# Mutating a minibinder against a GTP cyclohydrolase I domain

The target is a GTP cyclohydrolase I domain-containing protein from Bacteria candidate phyla.

Target sequence: MKNKVDIISIDFKVSGTRIFIPFKAVCSVTDKEFSGEVVVEYIPKNKAVEYVDMERVVNEIASGKTTAEKLANNIYLTVKRSIIPKYLKVTIDVKHSKAHRPVQVWIESN

Starting minibinder sequence: SLSPAEEAAQDAELERIEDEIYELMANVEELIDAVKKGELSAGEAERRRQEYMRRAESLQARADKLELDAKDMAQDVIQEVMAALEELGQ

Predicted complex (target, then binder):
Amino acid sequence: MKNKVDIISIDFKVSGTRIFIPFKAVCSVTDKEFSGEVVVEYIPKNKAVEYVDMERVVNEIASGKTTAEKLANNIYLTVKRSIIPKYLKVTIDVKHSKAHRPVQVWIESN
Amino acid sequence: SLSPAEEAAQDAELERIEDEIYELMANVEELIDAVKKGELSAGEAERRRQEYMRRAESLQARADKLELDAKDMAQDVIQEVMAALEELGQ
């Protein structure tokens, strides 16, 4: 499955990771471009995502026509399956859109 | 509530469960790919699917016994694995 992120094993405590990844996508509803930043936040257990590969995967997911909601969901599921973290939050921070004002969409674990 | 010793023991068990989930997911991904490529007979694919389903069910049962909030993410992933195996068998 191409929706898998390379991982790094860790054998020490990391209290949190926050990754900021620029994205550009095309809305599947309006056919208009939207862009901004993906924010991936997690509390790892014993695995972390490899940062360069995380950026590659985000760009691959964003390359198709999508919505901010679908983008958030797909990235969230990909990270969850890759590292099974203690906590995960994925935010799509839409800073630029031809169709609407800036919005944020996120999915957060319990 | 859990004592510190009980909590440490349950944390260790959850880590073992998670390691087994990673191995199971890798096996399931290989099975799905092999089936897509026509590299396995239907009988062999079904035998492996049933073996992986039994492993997923065992992991689910072990996770369900834990009293840690942290088990929720592992339970979700196990359920996703079970769903993928059911879909493959259709």
């Amino acid at each position: 499955m191409k929706n898998k992120v390379d991982i790094i094993s860790i054998d020490f405590k990391v209290s949190g990771t926050r990754i900021f990844i620029p994205f550009k996508a095309v809305c599947s509803v309006t056919d208009k471009e939207f862009s901004g930043e993906v924010v991936v936040e997690y509390i790892p257990k014993n695995k972390a995502v490899e940062y360069v590969d995380m950026e590659r995967v985000v760009n691959e997911i964003a390359s198709g026509k999508t919505t901010a909601e679908k983008l958030a969901n797909n990235i969230y599921l990909t990270v969850k399956r890759s590292i099974i973290p203690k906590y995960l939050k994925v935010t799509i921070d839409v800073k630029h859109s031809k169709a609407h004002r800036p919005v944020q969409v996120w999915i957060e674990s319990n | 509530s859990l004592s510190p010793a009980e909590e440490a023991a349950q944390d260790a068990e959850l880590e073992r469960i998670e390691d087994e989930i990673y191995e199971l997911m890798a096996n399931v991904e290989e099975l799905i790919d092999a089936v897509k490529k026509g590299e396995l007979s239907a009988g062999e694919a079904e035998r492996r699917r049933q073996e992986y389903m039994r492993r997923a069910e065992s992991l689910q049962a072990r996770a369900d016994k834990l009293e840690l909030d942290a088990k929720d993410m592992a339970q979700d992933v196990i359920q996703e694995v079970m769903a993928a195996l059911e879909e493959l068998g259709q």

All structures here are computed, and every statement about binding is a prediction from a modelled interface, not a measurement.

## 1. I21E

The I21E variant is predicted to bind more weakly than the starting design. Ile21, in the binder's first helix, rests against target Ile84, whereas the glutamate variant cannot be placed reliably on the target. A charged group is probably a poor partner for that hydrophobic side chain. The starting design remains the current lead.

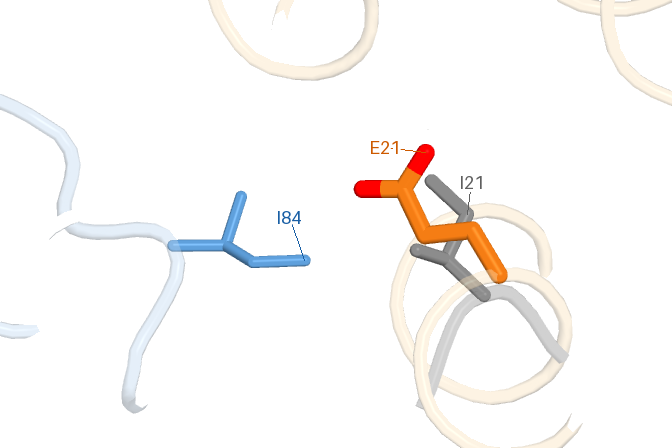
I21E is laid onto the earlier design's pose near target Ile84, with the old side chain gray, the new one orange and the target's residues blue. In every panel, a dashed line is a polar contact in that particular model; only those that persist from model to model count as bonds in the text.

## 2. E29F

With E29F, the modelled interaction gets weaker. Binder Glu29, also in helix 1, lies against target Met1, and phenylalanine leaves the binding arrangement uncertain. An acid may suit this lysine-rich target better than a bulky ring, though there are no dependable new contacts to confirm it. Glu29 stays.

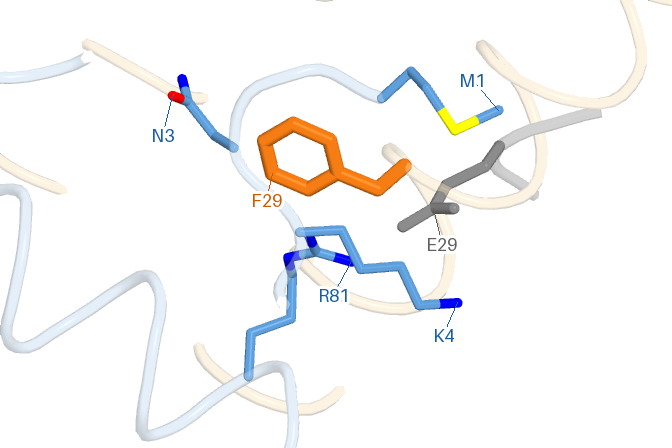
E29F is shown with target Met1, Asn3, Lys4 and Arg81.

## 3. A70D

A70D is predicted to boost binding. Ala70 sits in a binder loop and has no lasting contact with the target, while aspartate forms a salt bridge with target Lys45. The likely benefit is a negative charge beside a positive patch, at a position that was contributing little. This variant becomes the current lead.

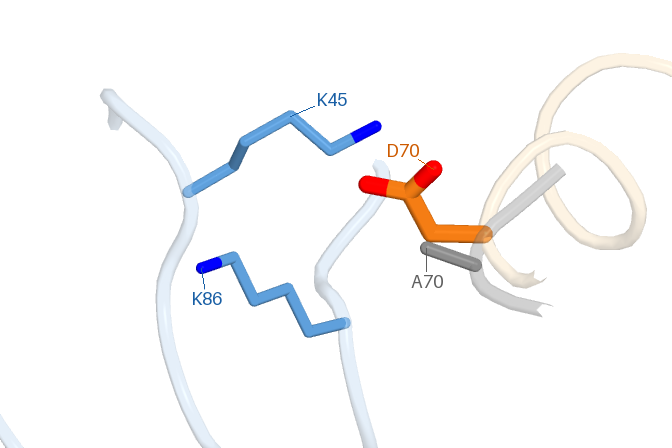
A70D is shown with target Lys45 and Lys86.

## 4. D70W/E80S

The D70W/E80S variant is expected to be a weaker binder than the current lead. Binder position 70 trades its salt bridge with target Lys45 for tryptophan packing against target Lys86. In binder helix 3, Glu80 pairs with target Lys80 and Arg81, but serine only grazes Arg81.

A new salt bridge from binder Asp11 to target Lys45 apparently cannot make up for the lost charge pairs. The cost cannot be divided between the mutations, and neither is kept.

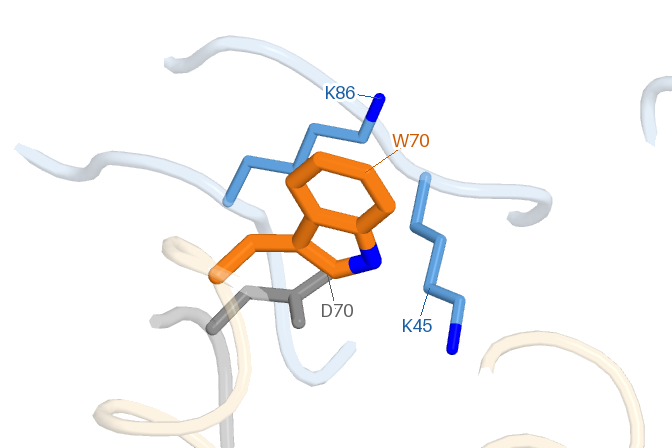
D70W is shown with target Lys45 and Lys86.

## 5. E80K

E80K is predicted to destabilize the complex severely. Binder Glu80 forms salt bridges with target Lys80 and Arg81 and also leans on the arginine. With lysine, no reliable bound arrangement emerges. Reversing the charge plausibly turns attraction into repulsion, and the current lead keeps its glutamate.

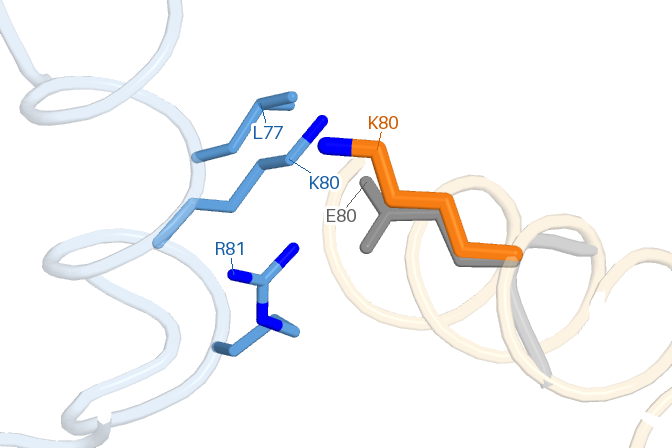
E80K is laid onto the earlier design's pose, with target Leu77, Lys80 and Arg81.

## 6. E15G

E15G leaves predicted binding about the same. Glu15, in binder helix 1, hydrogen-bonds to target Asn46, while glycine makes no consistent contact. That bond seems to be worth little, as is common when surface polar groups can bond to water instead. The mutation is not carried forward.

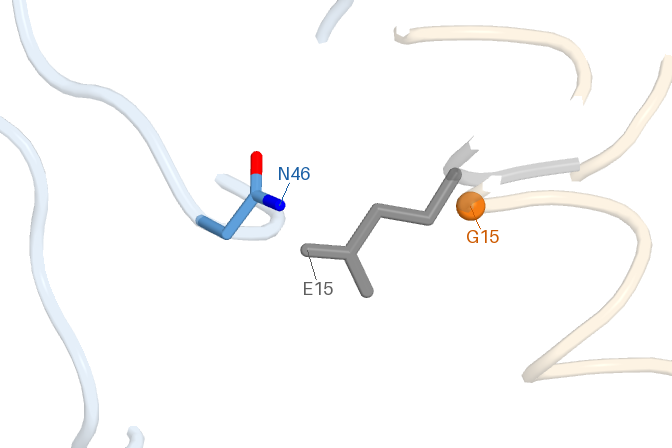
E15G is shown with target Asn46.

## 7. Y22R

The Y22R variant is predicted to bind more tightly. Tyr22, in binder helix 1, touches target Lys47, Ser82 and Ile84 and hydrogen-bonds to the Ser82 backbone. Arginine keeps only the Lys47 contact, which brings like charges close together. Elsewhere, binder Ile21 settles against target Ile84, and binder Met25 loses contact with target Met1.

These contacts do not readily explain the gain, although better seating of Ile21 may contribute. Y22R joins A70D in the current lead.

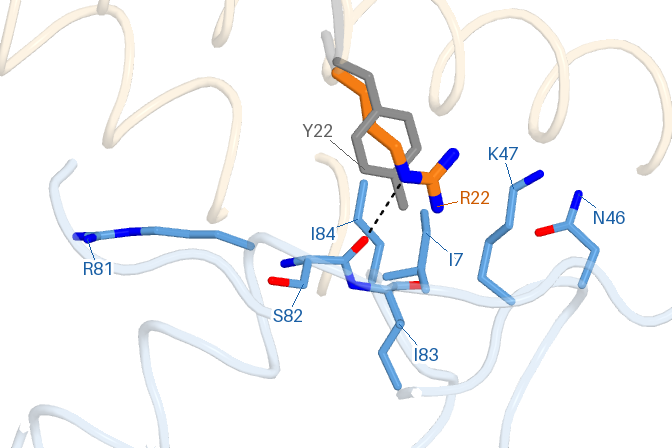
Y22R is shown with target residues including Lys47, Ser82, Ile83 and Ile84.

## 8. E18Q/A74Y

Together, E18Q/A74Y are predicted to diminish binding. In binder helix 1, Glu18 lies against target Lys45 and Ile84 and forms a salt bridge with the lysine. Neutral glutamine instead hydrogen-bonds to target Asn46. In helix 3, binder Ala74 scarcely reaches target Ile84, while tyrosine presses against it.

Other contacts shift too: binder Leu14 meets target Lys45, and binder Glu15 pairs with target Lys47 as binder Arg22 loses its packing there. The lost charge or the added bulk could be responsible, and this variant cannot separate them. Both mutations are dropped.

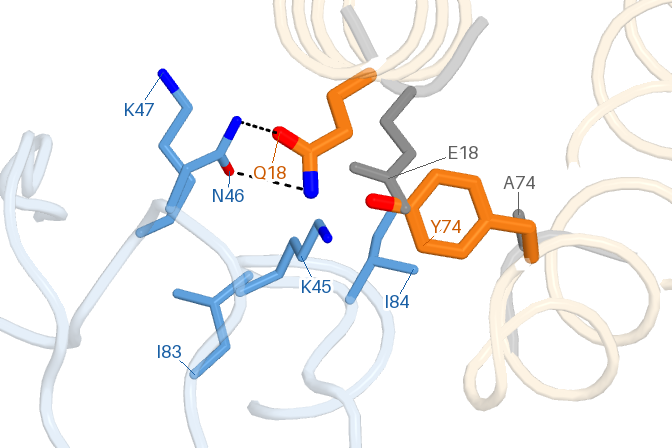
E18Q/A74Y is shown with target Lys45, Asn46, Lys47, Ile83 and Ile84.

## 9. D19Q/M73W

With D19Q/M73W, the modelled interaction gets much weaker. Asp19, in binder helix 1, only brushes target Lys47, whereas Met73, in binder helix 3, nestles among target Lys80, Ile84 and Pro85. The variant has no trustworthy placement on the target. Methionine's closer involvement makes M73W the likelier cause, but the pair alone cannot establish that. The current lead is unchanged.

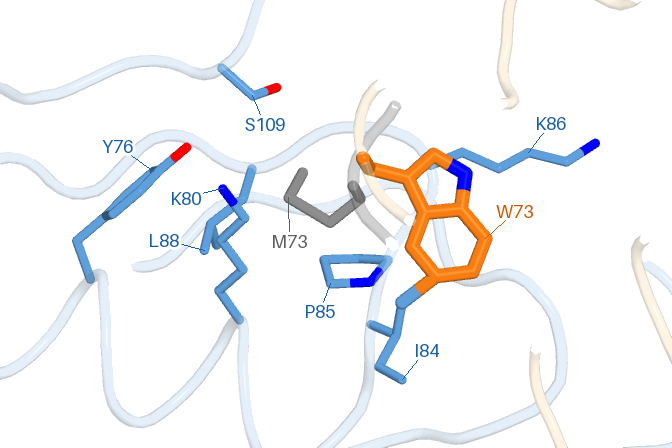
M73W is shown with target residues including Lys80, Ile84, Pro85 and Lys86.

## 10. M82I

M82I makes essentially no difference to predicted binding. Neither methionine nor isoleucine at this position in binder helix 3 maintains contact with the target, which probably explains why the hydrophobic swap is tolerated. The binder keeps Met82.

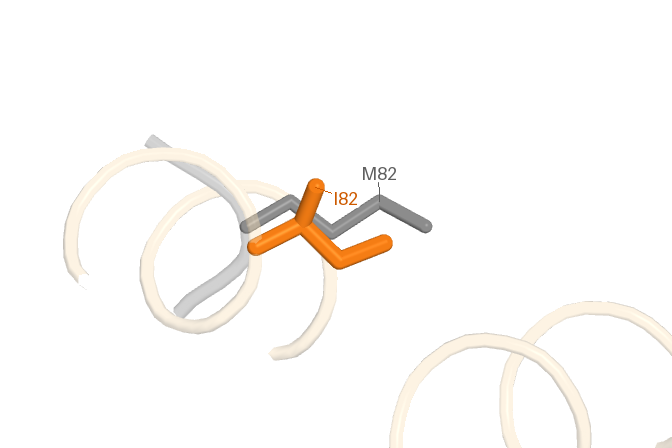
M82I is shown with no target residue close enough to be drawn.

## 11. E18A/M25I

The E18A/M25I variant is expected to be a stronger binder. Both positions lie in binder helix 1. Alanine gives up Glu18's packing and its salt bridge with target Lys45, retaining just a light touch on target Ile84. Ile25 rests against target Arg81, as methionine does. Meanwhile, binder Asp11 pairs with target Lys45, binder Asp70 gains contact with target Lys86, and binder Glu29 loses a salt bridge with target Lys4.

Glu18 may be dispensable because another acid can serve the same lysine. Neither mutation can be credited alone, and both enter the current lead.

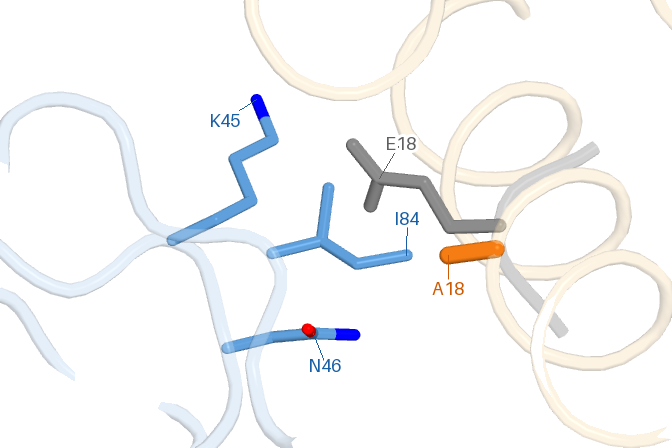
E18A is shown with target Lys45, Asn46 and Ile84.

## 12. A5E

After A5E, the modelled interaction is about as strong as before. Position 5, near the start of binder helix 1, has no persistent target contact as alanine or as glutamate. Extra negative charge seems to offer little without a partner in reach. The mutation is left out.

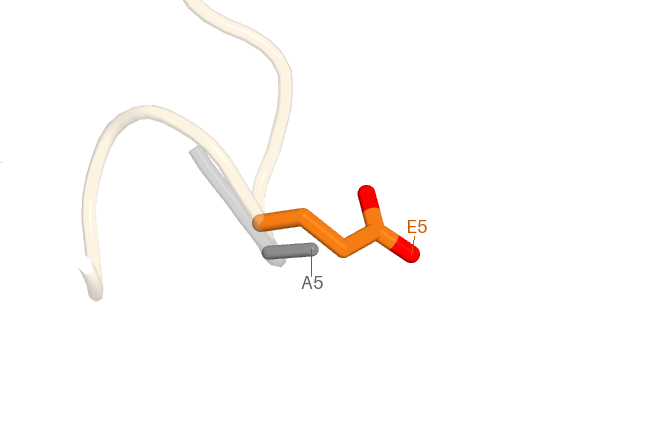
A5E is shown with no target residue near enough to appear.

## 13. M73W

On its own, M73W is predicted to diminish binding sharply. Binder Met73 fits against target Lys80, Ile84, Pro85 and Tyr87 in the current lead, while the tryptophan variant cannot be positioned with confidence. A large loss therefore occurs without D19Q. Flexible methionine can probably follow a surface that a broad, rigid ring cannot, and Met73 stays.

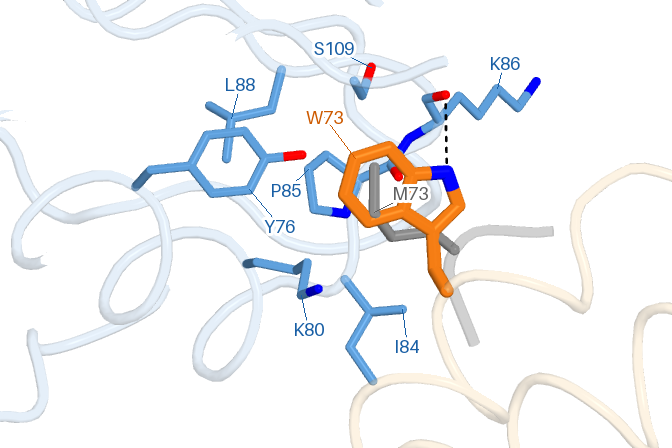
M73W is shown with target residues including Tyr76, Lys80, Ile84 and Pro85.

## 14. A74Y

Taken alone, A74Y is predicted to destabilize the complex. Tyrosine again replaces a marginal touch on target Ile84 with fuller contact, while binder Glu15 loses its packing against target Asn46. Both variants carrying Tyr74 fall behind, suggesting that its bulk disturbs the fit nearby. The binder retains Ala74.

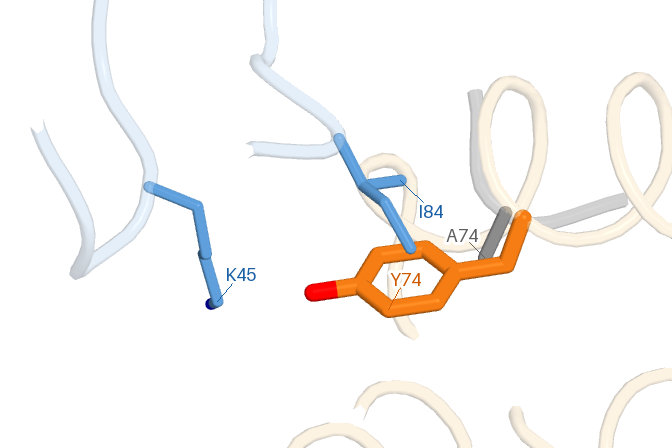
A74Y is shown with target Lys45 and Ile84.

## 15. E80Y

The E80Y variant is predicted to bind more weakly. Binder Glu80 loses its salt bridge with target Lys80, and tyrosine lies along target Arg81 instead. Binder Leu14 and Glu15 gain packing against target Lys45, and binder Glu29 pairs with target Lys4. However, Glu15 loses its hydrogen bond to target Asn46, and binder Asp70 its packing against Lys45.

Alongside the serine and lysine variants, this suggests that binder position 80 favors a negative charge. Glu80 is kept.

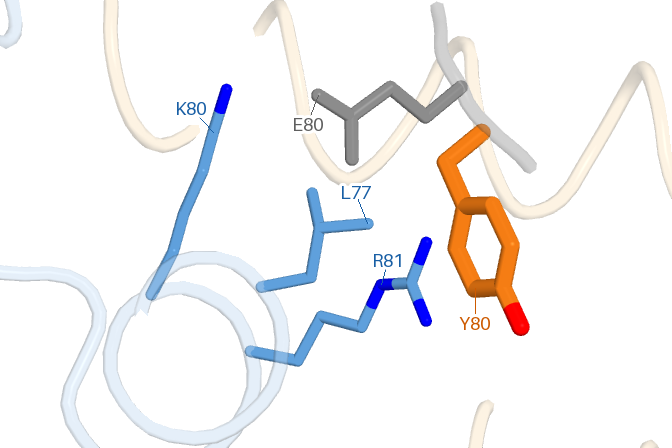
E80Y is shown with target Leu77, Lys80 and Arg81.

## 16. E15N

E15N is predicted to stabilize the complex. Like glutamate, binder Asn15 touches target Asn46 and hydrogen-bonds to it, but it also bonds to target Lys45. Neighboring binder Leu14 comes to rest against that lysine too.

Since glycine changes little here, the gain probably reflects what asparagine adds: a short amide able to both donate and accept hydrogen bonds along the target loop. This variant becomes the current lead.

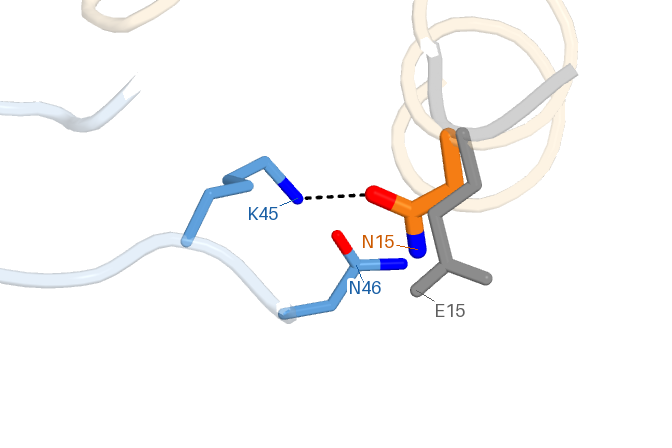
E15N is shown with target Lys45 and Asn46.

## 17. I21H

The I21H variant is expected to be a far weaker binder. Binder Ile21 sits against target Ile84, but histidine holds no stable contact, and binder Ile25 also loses its hold on target Arg81. As with glutamate, a more polar side chain seems unable to replace isoleucine, whose hydrophobic contact may help seat this stretch of helix. Ile21 remains.

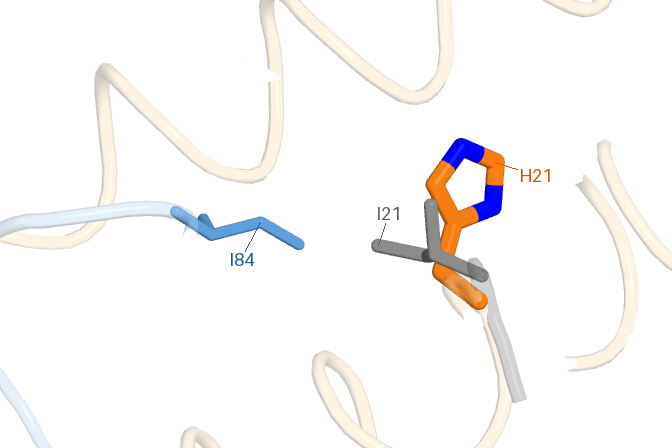
I21H is shown with target Ile84.

## 18. D72K

With D72K, predicted binding is essentially unchanged. Neither aspartate nor lysine at this site in binder helix 3 engages the target steadily. Binder Asp70 loses its salt bridge with target Lys45 at no evident cost, so that exact pairing may be less important in the current lead than when it first appears. D72K is not adopted.

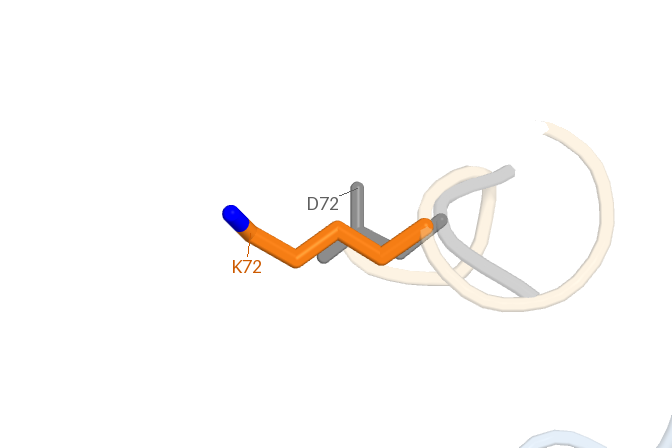
D72K is shown with no target residue within drawing distance.

## 19. M73S

M73S makes the modelled interaction weaker. At binder position 73, serine keeps contact with target Lys80, Ile84 and Pro85 and adds a hydrogen bond to the Pro85 backbone, but no longer reaches target Tyr87. Binder Asp76 meets target Lys80 and takes over the salt bridge from binder Glu80. Binder Arg22 bonds to the backbone of target Ser82, while binder Asn15 loses its packing against target Asn46.

The new polar contacts apparently do not repay the loss of methionine's larger nonpolar surface. The current lead stands.

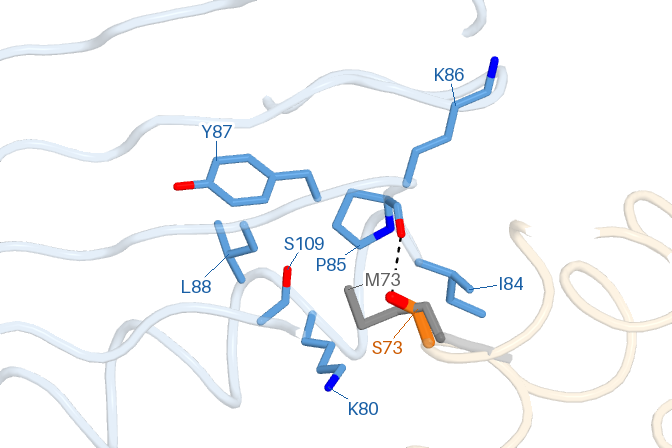
M73S is shown with target residues including Lys80, Ile84, Pro85 and Tyr87.

## The final design

The best design in the series carries E15N/E18A/Y22R/M25I/A70D. It is predicted to bind far more tightly than the start, and its interface is modelled with confidence.

Final sequence: SLSPAEEAAQDAELNRIADEIRELIANVEELIDAVKKGELSAGEAERRRQEYMRRAESLQARADKLELDDKDMAQDVIQEVMAALEELGQ

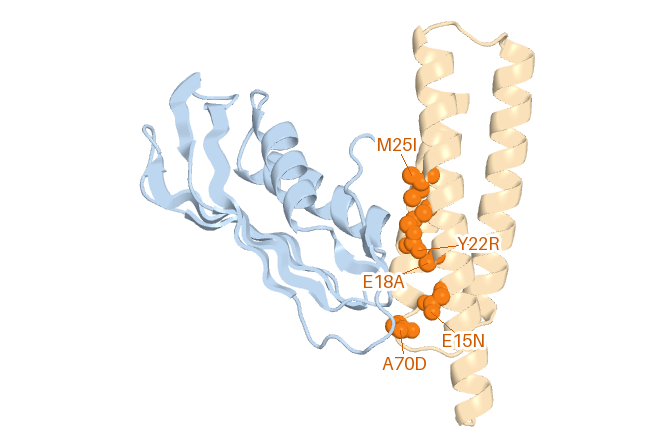
The whole final complex shows the target in pale blue and the binder in pale orange, with side chains that differ from the start as orange spheres.

## What this target wants from a binder

The predictions favor a hydrophobic center of moderately sized side chains. Binder Ile21 meets target Ile84, and flexible binder Met73 fits among target Lys80, Ile84, Pro85 and Tyr87. Binder Ile25, Val77 and Val81 extend the packing to target Arg81, Lys80 and Met1, respectively.

Around that center, they favor acids within reach of the target's basic residues. Binder Glu80 pairs with target Lys80 and Arg81, binder Asp11 and Asp70 with target Lys45, and binder Glu29 with target Lys4. A short amide at binder position 15, beside Leu14, suits the target loop at Lys45 and Asn46. Binder Arg22 is preferred to tyrosine for unclear reasons, and Ala18 and Ile25 are supported only as a pair.

In the binder, the predictions argue against polar residues at 21, tryptophan or serine at 73, bulky rings at 29 and 74, and removing the acid at 80. The mutations at 5, 72 and 82, which lack a target partner, are expected to offer little.